Client: What is the target?

Consultant: It is a fimbrial protein from Salmonella enterica, possibly just one domain of it.

Client: The target sequence is: FRSSNVQARFEGTLDGTDATILKNEADAQNIGVQILDKTGDSTPVTFNDLQAWSSAVALPTEEGVTTLSMPFTARYIATAVPVGSGNVDASATFYLQYN

The starting binder, a nanobody, is: QVQLVESGGGLVQAGGSLRLSCAASGYTDSIYLIGWFRQAPGKEREGVAAMRLEDSKGLYADSVKGRFTISRDKGKNTVYLQMDSLKPEDTATYYCAAKLDVDYPEDFGHWGQGTQVTVSS

In silico complex, binder last:
Amino acid sequence: FRSSNVQARFEGTLDGTDATILKNEADAQNIGVQILDKTGDSTPVTFNDLQAWSSAVALPTEEGVTTLSMPFTARYIATAVPVGSGNVDASATFYLQYN
Amino acid sequence: QVQLVESGGGLVQAGGSLRLSCAASGYTDSIYLIGWFRQAPGKEREGVAAMRLEDSKGLYADSVKGRFTISRDKGKNTVYLQMDSLKPEDTATYYCAAKLDVDYPEDFGHWGQGTQVTVSS
Repeated sequence: FRSSNVQARFEGTLDGTDATILKNEADAQNIGVQILDKTGDSTPVTFNDLQAWSSAVALPTEEGVTTLSMPFTARYIATAVPVGSGNVDASATFYLQYN
Repeated sequence: QVQLVESGGGLVQAGGSLRLSCAASGYTDSIYLIGWFRQAPGKEREGVAAMRLEDSKGLYADSVKGRFTISRDKGKNTVYLQMDSLKPEDTATYYCAAKLDVDYPEDFGHWGQGTQVTVSS
């Protein structure tokens, strides 16, 4: 019995009540960070939810293929006015599940 | 290219209401935020409210939260600022601006001509 796909879930410190927005730990005000699942339709991931798995990505079956790509993109998102200048620093931990 | 036209300014008594409109035209599909800014004589321009267009989320400065409401009419590419419980300190020229890029730092690169709001006591 072998796994056929893989998914990720994410954890991090949230900006507020929207579970898709990570807190900026640096000095820019009213900016958060989202992680977009680029395997799907660029849907923002939901953090800190044990059931919120990313799009499943098929494991390679072709002989000699040893790599897999699970693309995600980070983006800024404005959370209030005014949007401040400064640095942005956010972090997340991801966890993989092989199915 | 994006063009923005404001309307709806005027003279109103304190406690009254006004509704500002910002009509956007041109390459509007790429707009990330449409924001309202204001500037009184001798003061710095300040952000008042903004609409995040992807989800129509209204964002507000603390000084207007609870009194001002930003809304959108998708059929006309028009953003509205409903201003209730107006105070003399709300007197300013109000500008609509668009930000096309989600990148930080904040950079509103497209601005309207402004509309005057005067609140008398």

Which site are we discussing?

Consultant: The target's Ile31 and Arg75 to Ala78, which lie in strands, and the loop from Thr79 to Ser85. Numbering is sequential along each chain, with no antibody scheme. All structures here are computed, and each change in binding is a model's judgment of the interface rather than a measurement.

Client: The first trial puts Y32R+Y104N into the starting nanobody. What happens?

Consultant: The pair is predicted to be harmless, though no help. It replaces aromatic rings in CDR1 and CDR3 with a charged and a polar side chain. Neither version has a reliable placement on the target, so there are no contacts to compare, and the starting sequence remains the working design.

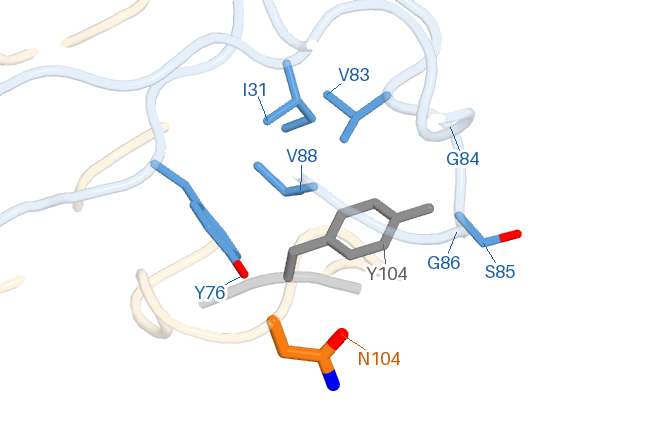
Y104N near target Ile31, Tyr76 and Val83 to Gly86, with the old side chain gray, the new one orange and target residues blue. Each close-up shows one of several predicted models, with close polar atoms joined by dashes; the discussion ignores those that don't recur across predictions.

Client: What about Y32H+L33V+L59D+Y104F?

Consultant: That set is predicted to be harmful. It shrinks two CDR1 side chains, puts a charge into CDR2 and removes a hydroxyl from CDR3. The binding position is still uncertain, so contacts cannot explain the decline.

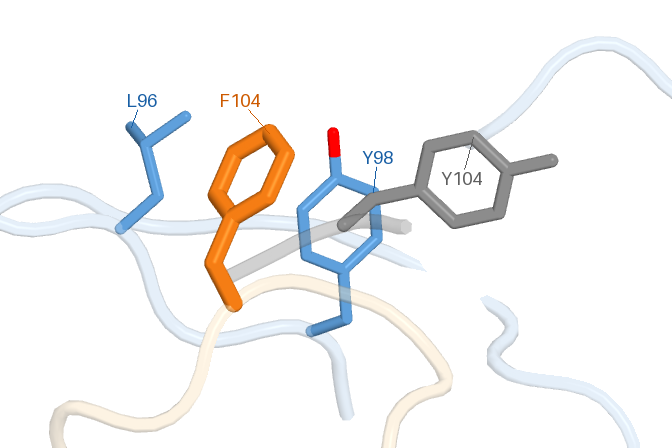
Y104F with target Leu96 and Tyr98.

Client: And Y32D+L59V?

Consultant: These are also predicted to be harmful. The binder trades a CDR1 ring for a short acid and shortens its CDR2 leucine. Both remove nonpolar surface, but without a trustworthy complex that is only a possible cause.

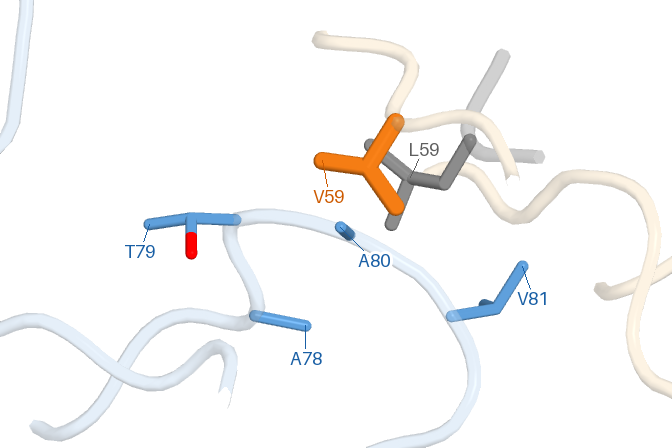
L59V with target Ala78 to Val81.

Client: How does L33F+L59T fare?

Consultant: The prediction is that it is harmful. One binder leucine becomes a bulkier aromatic and the other a small, polar threonine. No dependable arrangement emerges to show which matters.

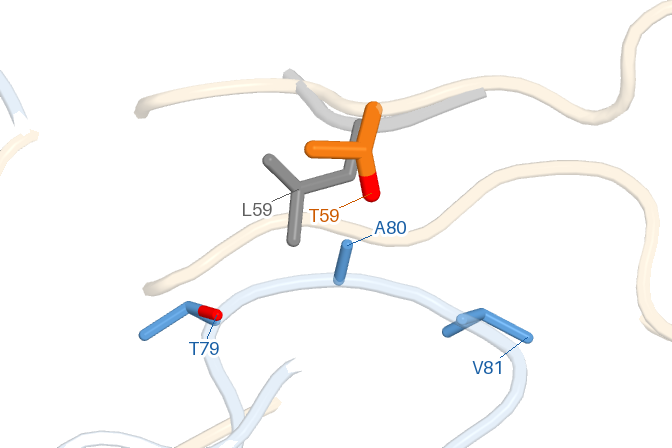
L59T with target Thr79, Ala80 and Val81.

Client: What does D103E+E106D do in CDR3?

Consultant: It is predicted to be neutral. Both charges stay, with one side chain lengthened and the other shortened. The nanobody can now be placed, but its Glu103 only grazes target Tyr76 and its Asp106 finds no consistent partner. The working design is unchanged.

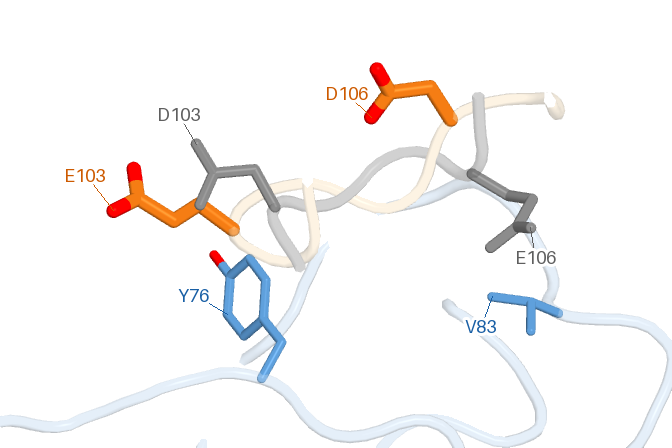
D103E+E106D with target Tyr76 and Val83.

Client: What about L33Y+Y104H?

Consultant: Together they are predicted to be harmful. CDR1 gains a large ring while CDR3 gets a smaller, more polar one. The model cannot settle on a complex before or after, so the reason is unclear.

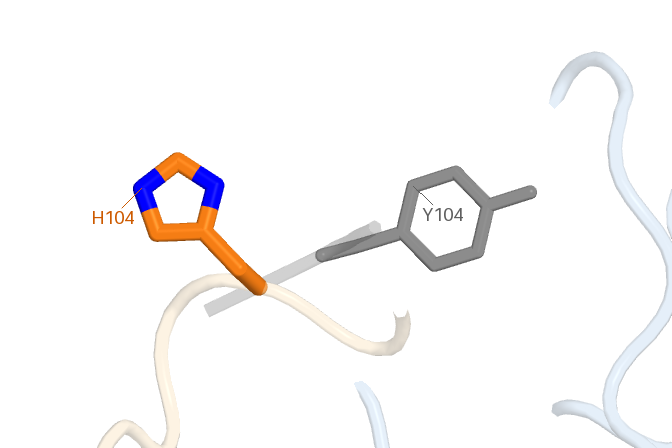
Y104H, with no target residue close enough to draw.

Client: How does I34L+V102I turn out?

Consultant: It is predicted to be very helpful, and it becomes the working design. The previously unplaced nanobody now has a well-defined position. Its Ile102, in CDR3, nestles against target Ile31, Tyr76 and Ala78, while Leu34, in CDR1, makes no lasting contact.

Isoleucine has one more carbon than valine, which plausibly lets it fill that hydrophobic patch. Leu34 could still contribute by adjusting the nanobody's own fold, so the credit belongs to the pair.

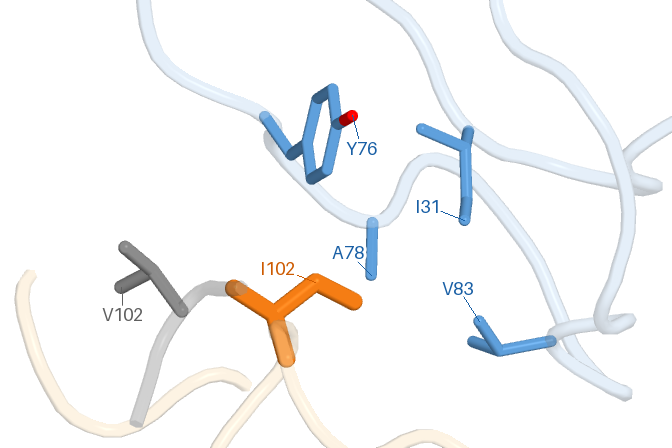
V102I with target Ile31, Tyr76, Ala78 and Val83.

Client: From that design, what does L33R+I102V do?

Consultant: It is predicted to be very harmful. Binder Leu33 rests on target Ala78, and Ile102 covers Ile31, Tyr76 and Ala78; with the mutations, the placement becomes unreliable. Arginine brings a charge to a nonpolar contact and valine has less reach, so either could be responsible.

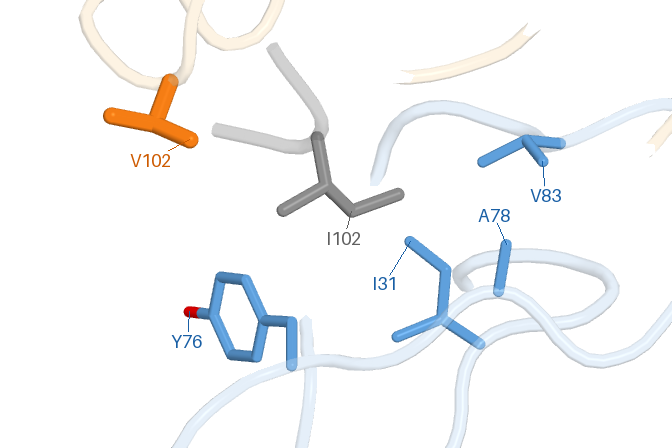
I102V with target Ile31, Tyr76, Ala78 and Val83.

Client: And R52F+E54I, in CDR2?

Consultant: This pair is predicted to be strongly harmful. In the working design, binder Arg52 lies against target Ile77 and hydrogen-bonds to the Ala78 backbone, while binder Glu54 forms a salt bridge with target Arg75. Phenylalanine and isoleucine side chains can make neither polar interaction, which probably explains why the variant has no clear binding position.

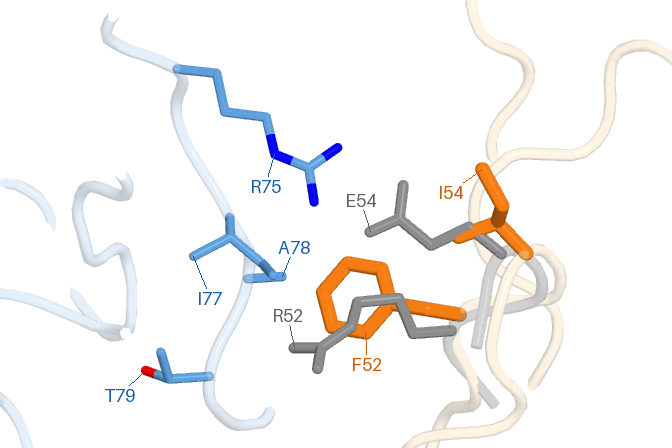
R52F+E54I with target Arg75, Ile77, Ala78 and Thr79.

Client: What comes of L59V+D103L?

Consultant: The model predicts it to be very harmful. Binder Leu59 spans target Ala78, Thr79 and Ala80, whereas Asp103 only brushes Tyr76, and the variant no longer docks convincingly. Valine may be too short to cover that stretch, although losing the CDR3 charge could also matter.

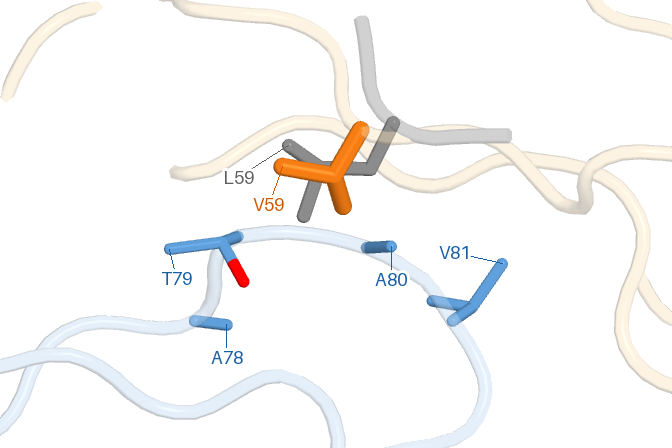
L59V with target Ala78 to Val81.

Client: What about E54Q+L59N?

Consultant: These are predicted to be severely harmful, leaving the complex ill-defined. Glutamine keeps the size of binder Glu54 but lacks the charge that pairs with target Arg75. Asparagine puts a polar amide where leucine lies across Ala78 to Ala80. Similar size seems insufficient at one or both positions.

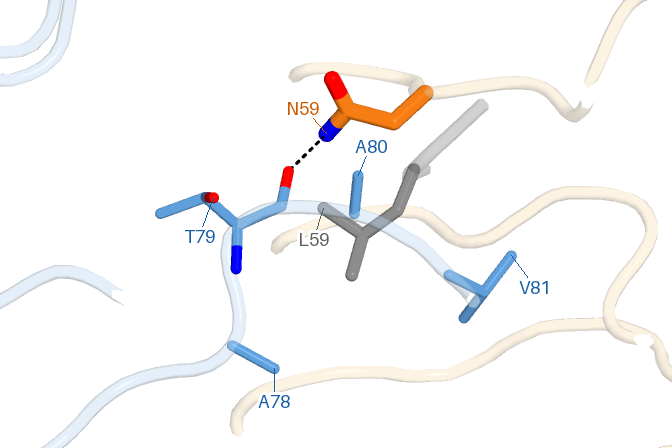
L59N with target Ala78 to Val81.

Client: And R52D+I102M?

Consultant: The combination is predicted to be very harmful, and no credible placement survives. Aspartate reverses the charge of binder Arg52 and cannot donate its hydrogen bond to the target's Ala78 backbone. Methionine stays hydrophobic but is more flexible than isoleucine, and may fit less snugly against Ile31, Tyr76 and Ala78.

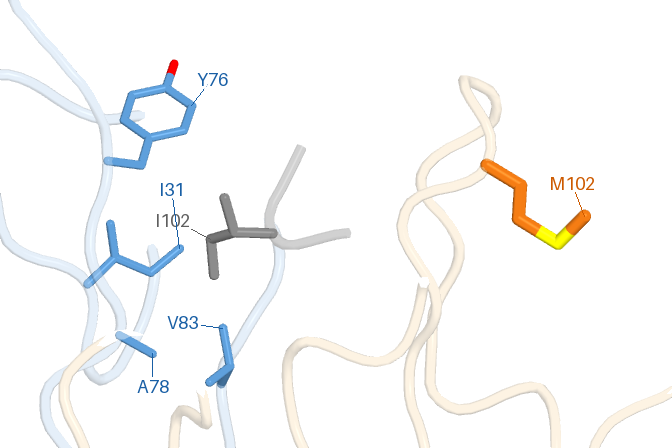
I102M with target Ile31, Tyr76, Ala78 and Val83.

Client: How does L53M+L100F do?

Consultant: It is predicted to be helpful, and both mutations join the working design. Neither binder position, 53 in CDR2 or 100 in CDR3, touches the target consistently before or after, so their contacts do not explain the gain. They might influence the shape of their loops: nearby Ile102 now lies against target Tyr76, Ile77 and Ala78.

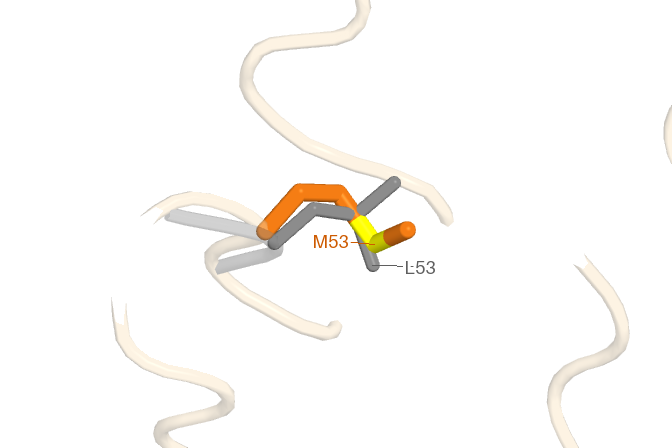
L53M, with no target residue close enough to draw.

Client: What does L59M+I102L do to that design?

Consultant: It is predicted to be highly harmful. Binder Leu59 covers target Ala78 to Ala80 and Ile102 covers Tyr76 to Ala78, but the variant cannot be placed with confidence. Both replacements are hydrophobic and of similar size to the originals, which suggests that exact shape matters at one position at least.

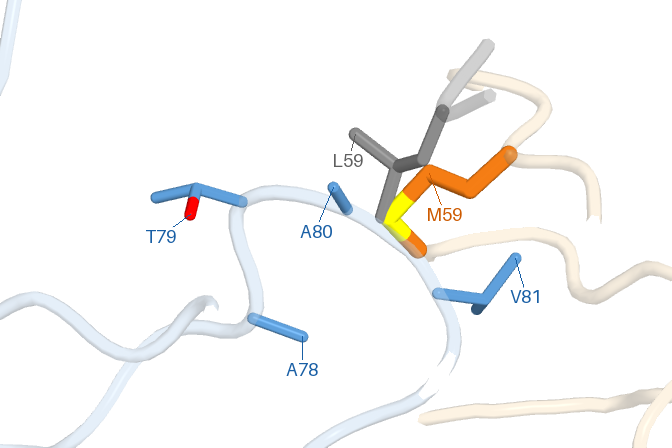
L59M with target Ala78 to Val81.

Client: And E54Y+I102Y?

Consultant: The two tyrosines are predicted to be very harmful. One removes the binder's salt bridge to target Arg75, and the other puts a large ring where isoleucine fits against Tyr76 to Ala78. Lost charge pairing, crowding or both could explain why the binding position becomes uncertain.

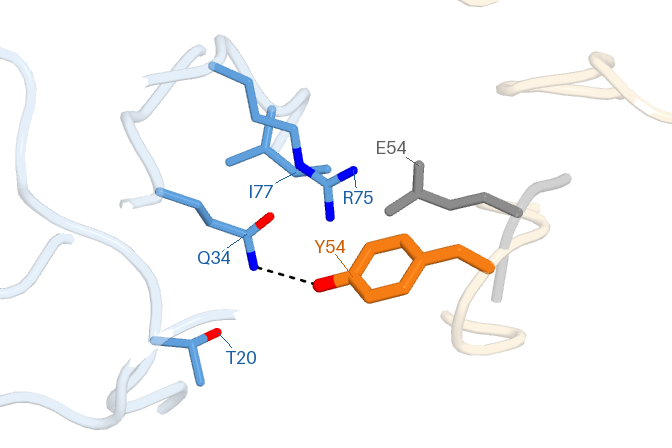
E54Y with target Thr20, Gln34, Arg75 and Ile77.

Client: What about A50Y+K99L+D101S+G109D?

Consultant: This set is predicted to be very helpful, and all four mutations enter the working design. In CDR2, binder Ala50 scarcely reaches target Val81, whereas Tyr50 lies across Val81, Pro82 and Val83. A broad ring suits that nonpolar stretch of loop. The three CDR3 positions have no stable target contact before or after.

Elsewhere, binder Ala61 picks up target Val81, Ile102 picks up Val83 and Pro105 picks up Ile31, while a backbone hydrogen bond between binder Tyr60 and target Val81 disappears. Tyr50 offers the most direct explanation, but the CDR3 mutations may contribute by repositioning their loop.

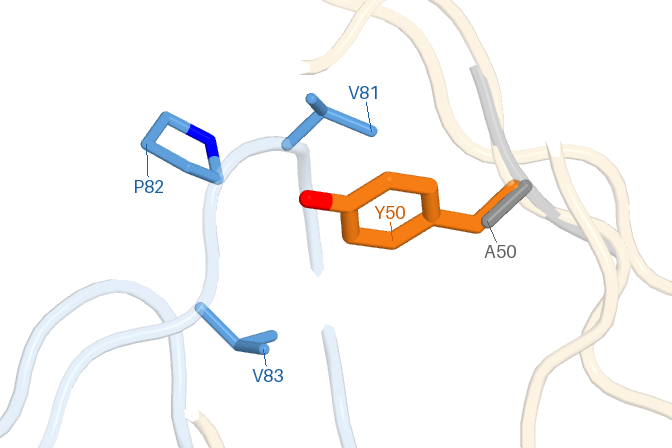
A50Y with target Val81, Pro82 and Val83.

Client: How does Y32L+P105Q compare with that?

Consultant: It is predicted to be harmful, though the complex stays well defined. Binder Tyr32 presses on target Ala78 and hydrogen-bonds to its backbone; leucine does neither. Binder Pro105 sits against Ile31, Val83, Gly84 and Ser85, while glutamine keeps only Ser85 and adds a hydrogen bond to the Gly86 backbone.

Binder Ile102 also loses Ile31, Tyr76 and Ala78. New contacts from binder Leu33 to Val83, Asp103 to Tyr76 and Tyr104 to Ile31 apparently do not compensate. Replacing the rigid proline may let CDR3 shift, so the working design stays as it is.

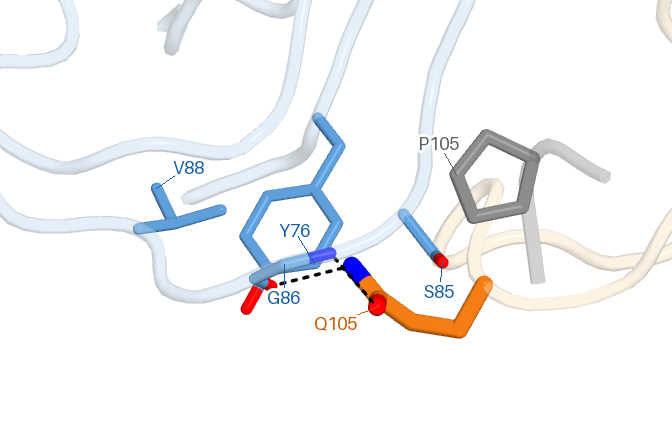
P105Q with target Tyr76, Ser85, Gly86 and Val88.

Client: And R52E+L59F?

Consultant: That pair is predicted to be very harmful, with no reliable placement left. Glutamate reverses the charge of binder Arg52, which lies along target Ile77, and cannot supply its hydrogen bond to the Ala78 backbone. Phenylalanine may be too bulky where leucine meets Ala78 to Ala80.

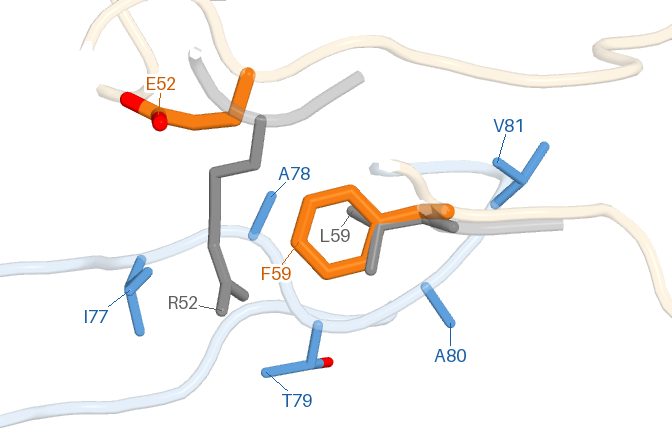
R52E+L59F with target Ile77 to Val81.

Client: Which design is best overall?

Consultant: The one carrying I34L+A50Y+L53M+K99L+L100F+D101S+V102I+G109D. It is predicted to bind far better than the start, with a confidently modelled interface.

Its sequence is: QVQLVESGGGLVQAGGSLRLSCAASGYTDSIYLLGWFRQAPGKEREGVAYMRMEDSKGLYADSVKGRFTISRDKGKNTVYLQMDSLKPEDTATYYCAALFSIDYPEDFDHWGQGTQVTVSS

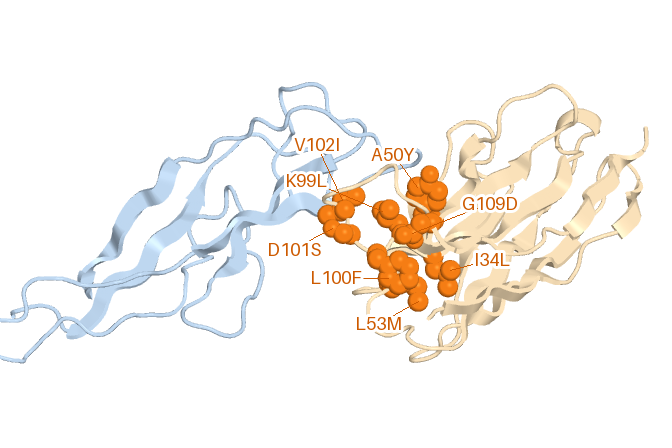
The final complex, with the target pale blue, the binder pale orange and side chains that differ from the start as orange spheres.

Client: So what does this target want from a binder?

Consultant: The predictions favor closely fitted nonpolar contacts along the strand and loop. That means binder Ile102 against target Ile31, Tyr76, Ala78 and Val83, Leu59 across Ala78 to Ala80, and the Tyr50 ring over Val81 to Val83. Binder Pro105 covers Ile31 and Val83 to Ser85, while Leu33 on Ala78 and framework Ala61 on Val81 complete the packing.

They also favor a few well-placed polar partners. Binder Tyr32 and Arg52 hydrogen-bond to the target's Ala78 backbone, acidic Glu54 pairs with Arg75, and Glu106 hydrogen-bonds to Ser85.

The predictions argue against making binder position 52 acidic or aromatic, removing the charge at 54, replacing Tyr32 and Pro105 together, or reshaping Leu59 and Ile102, even with similar hydrophobic residues. Because every mutation comes with others, these preferences are inferred from combinations.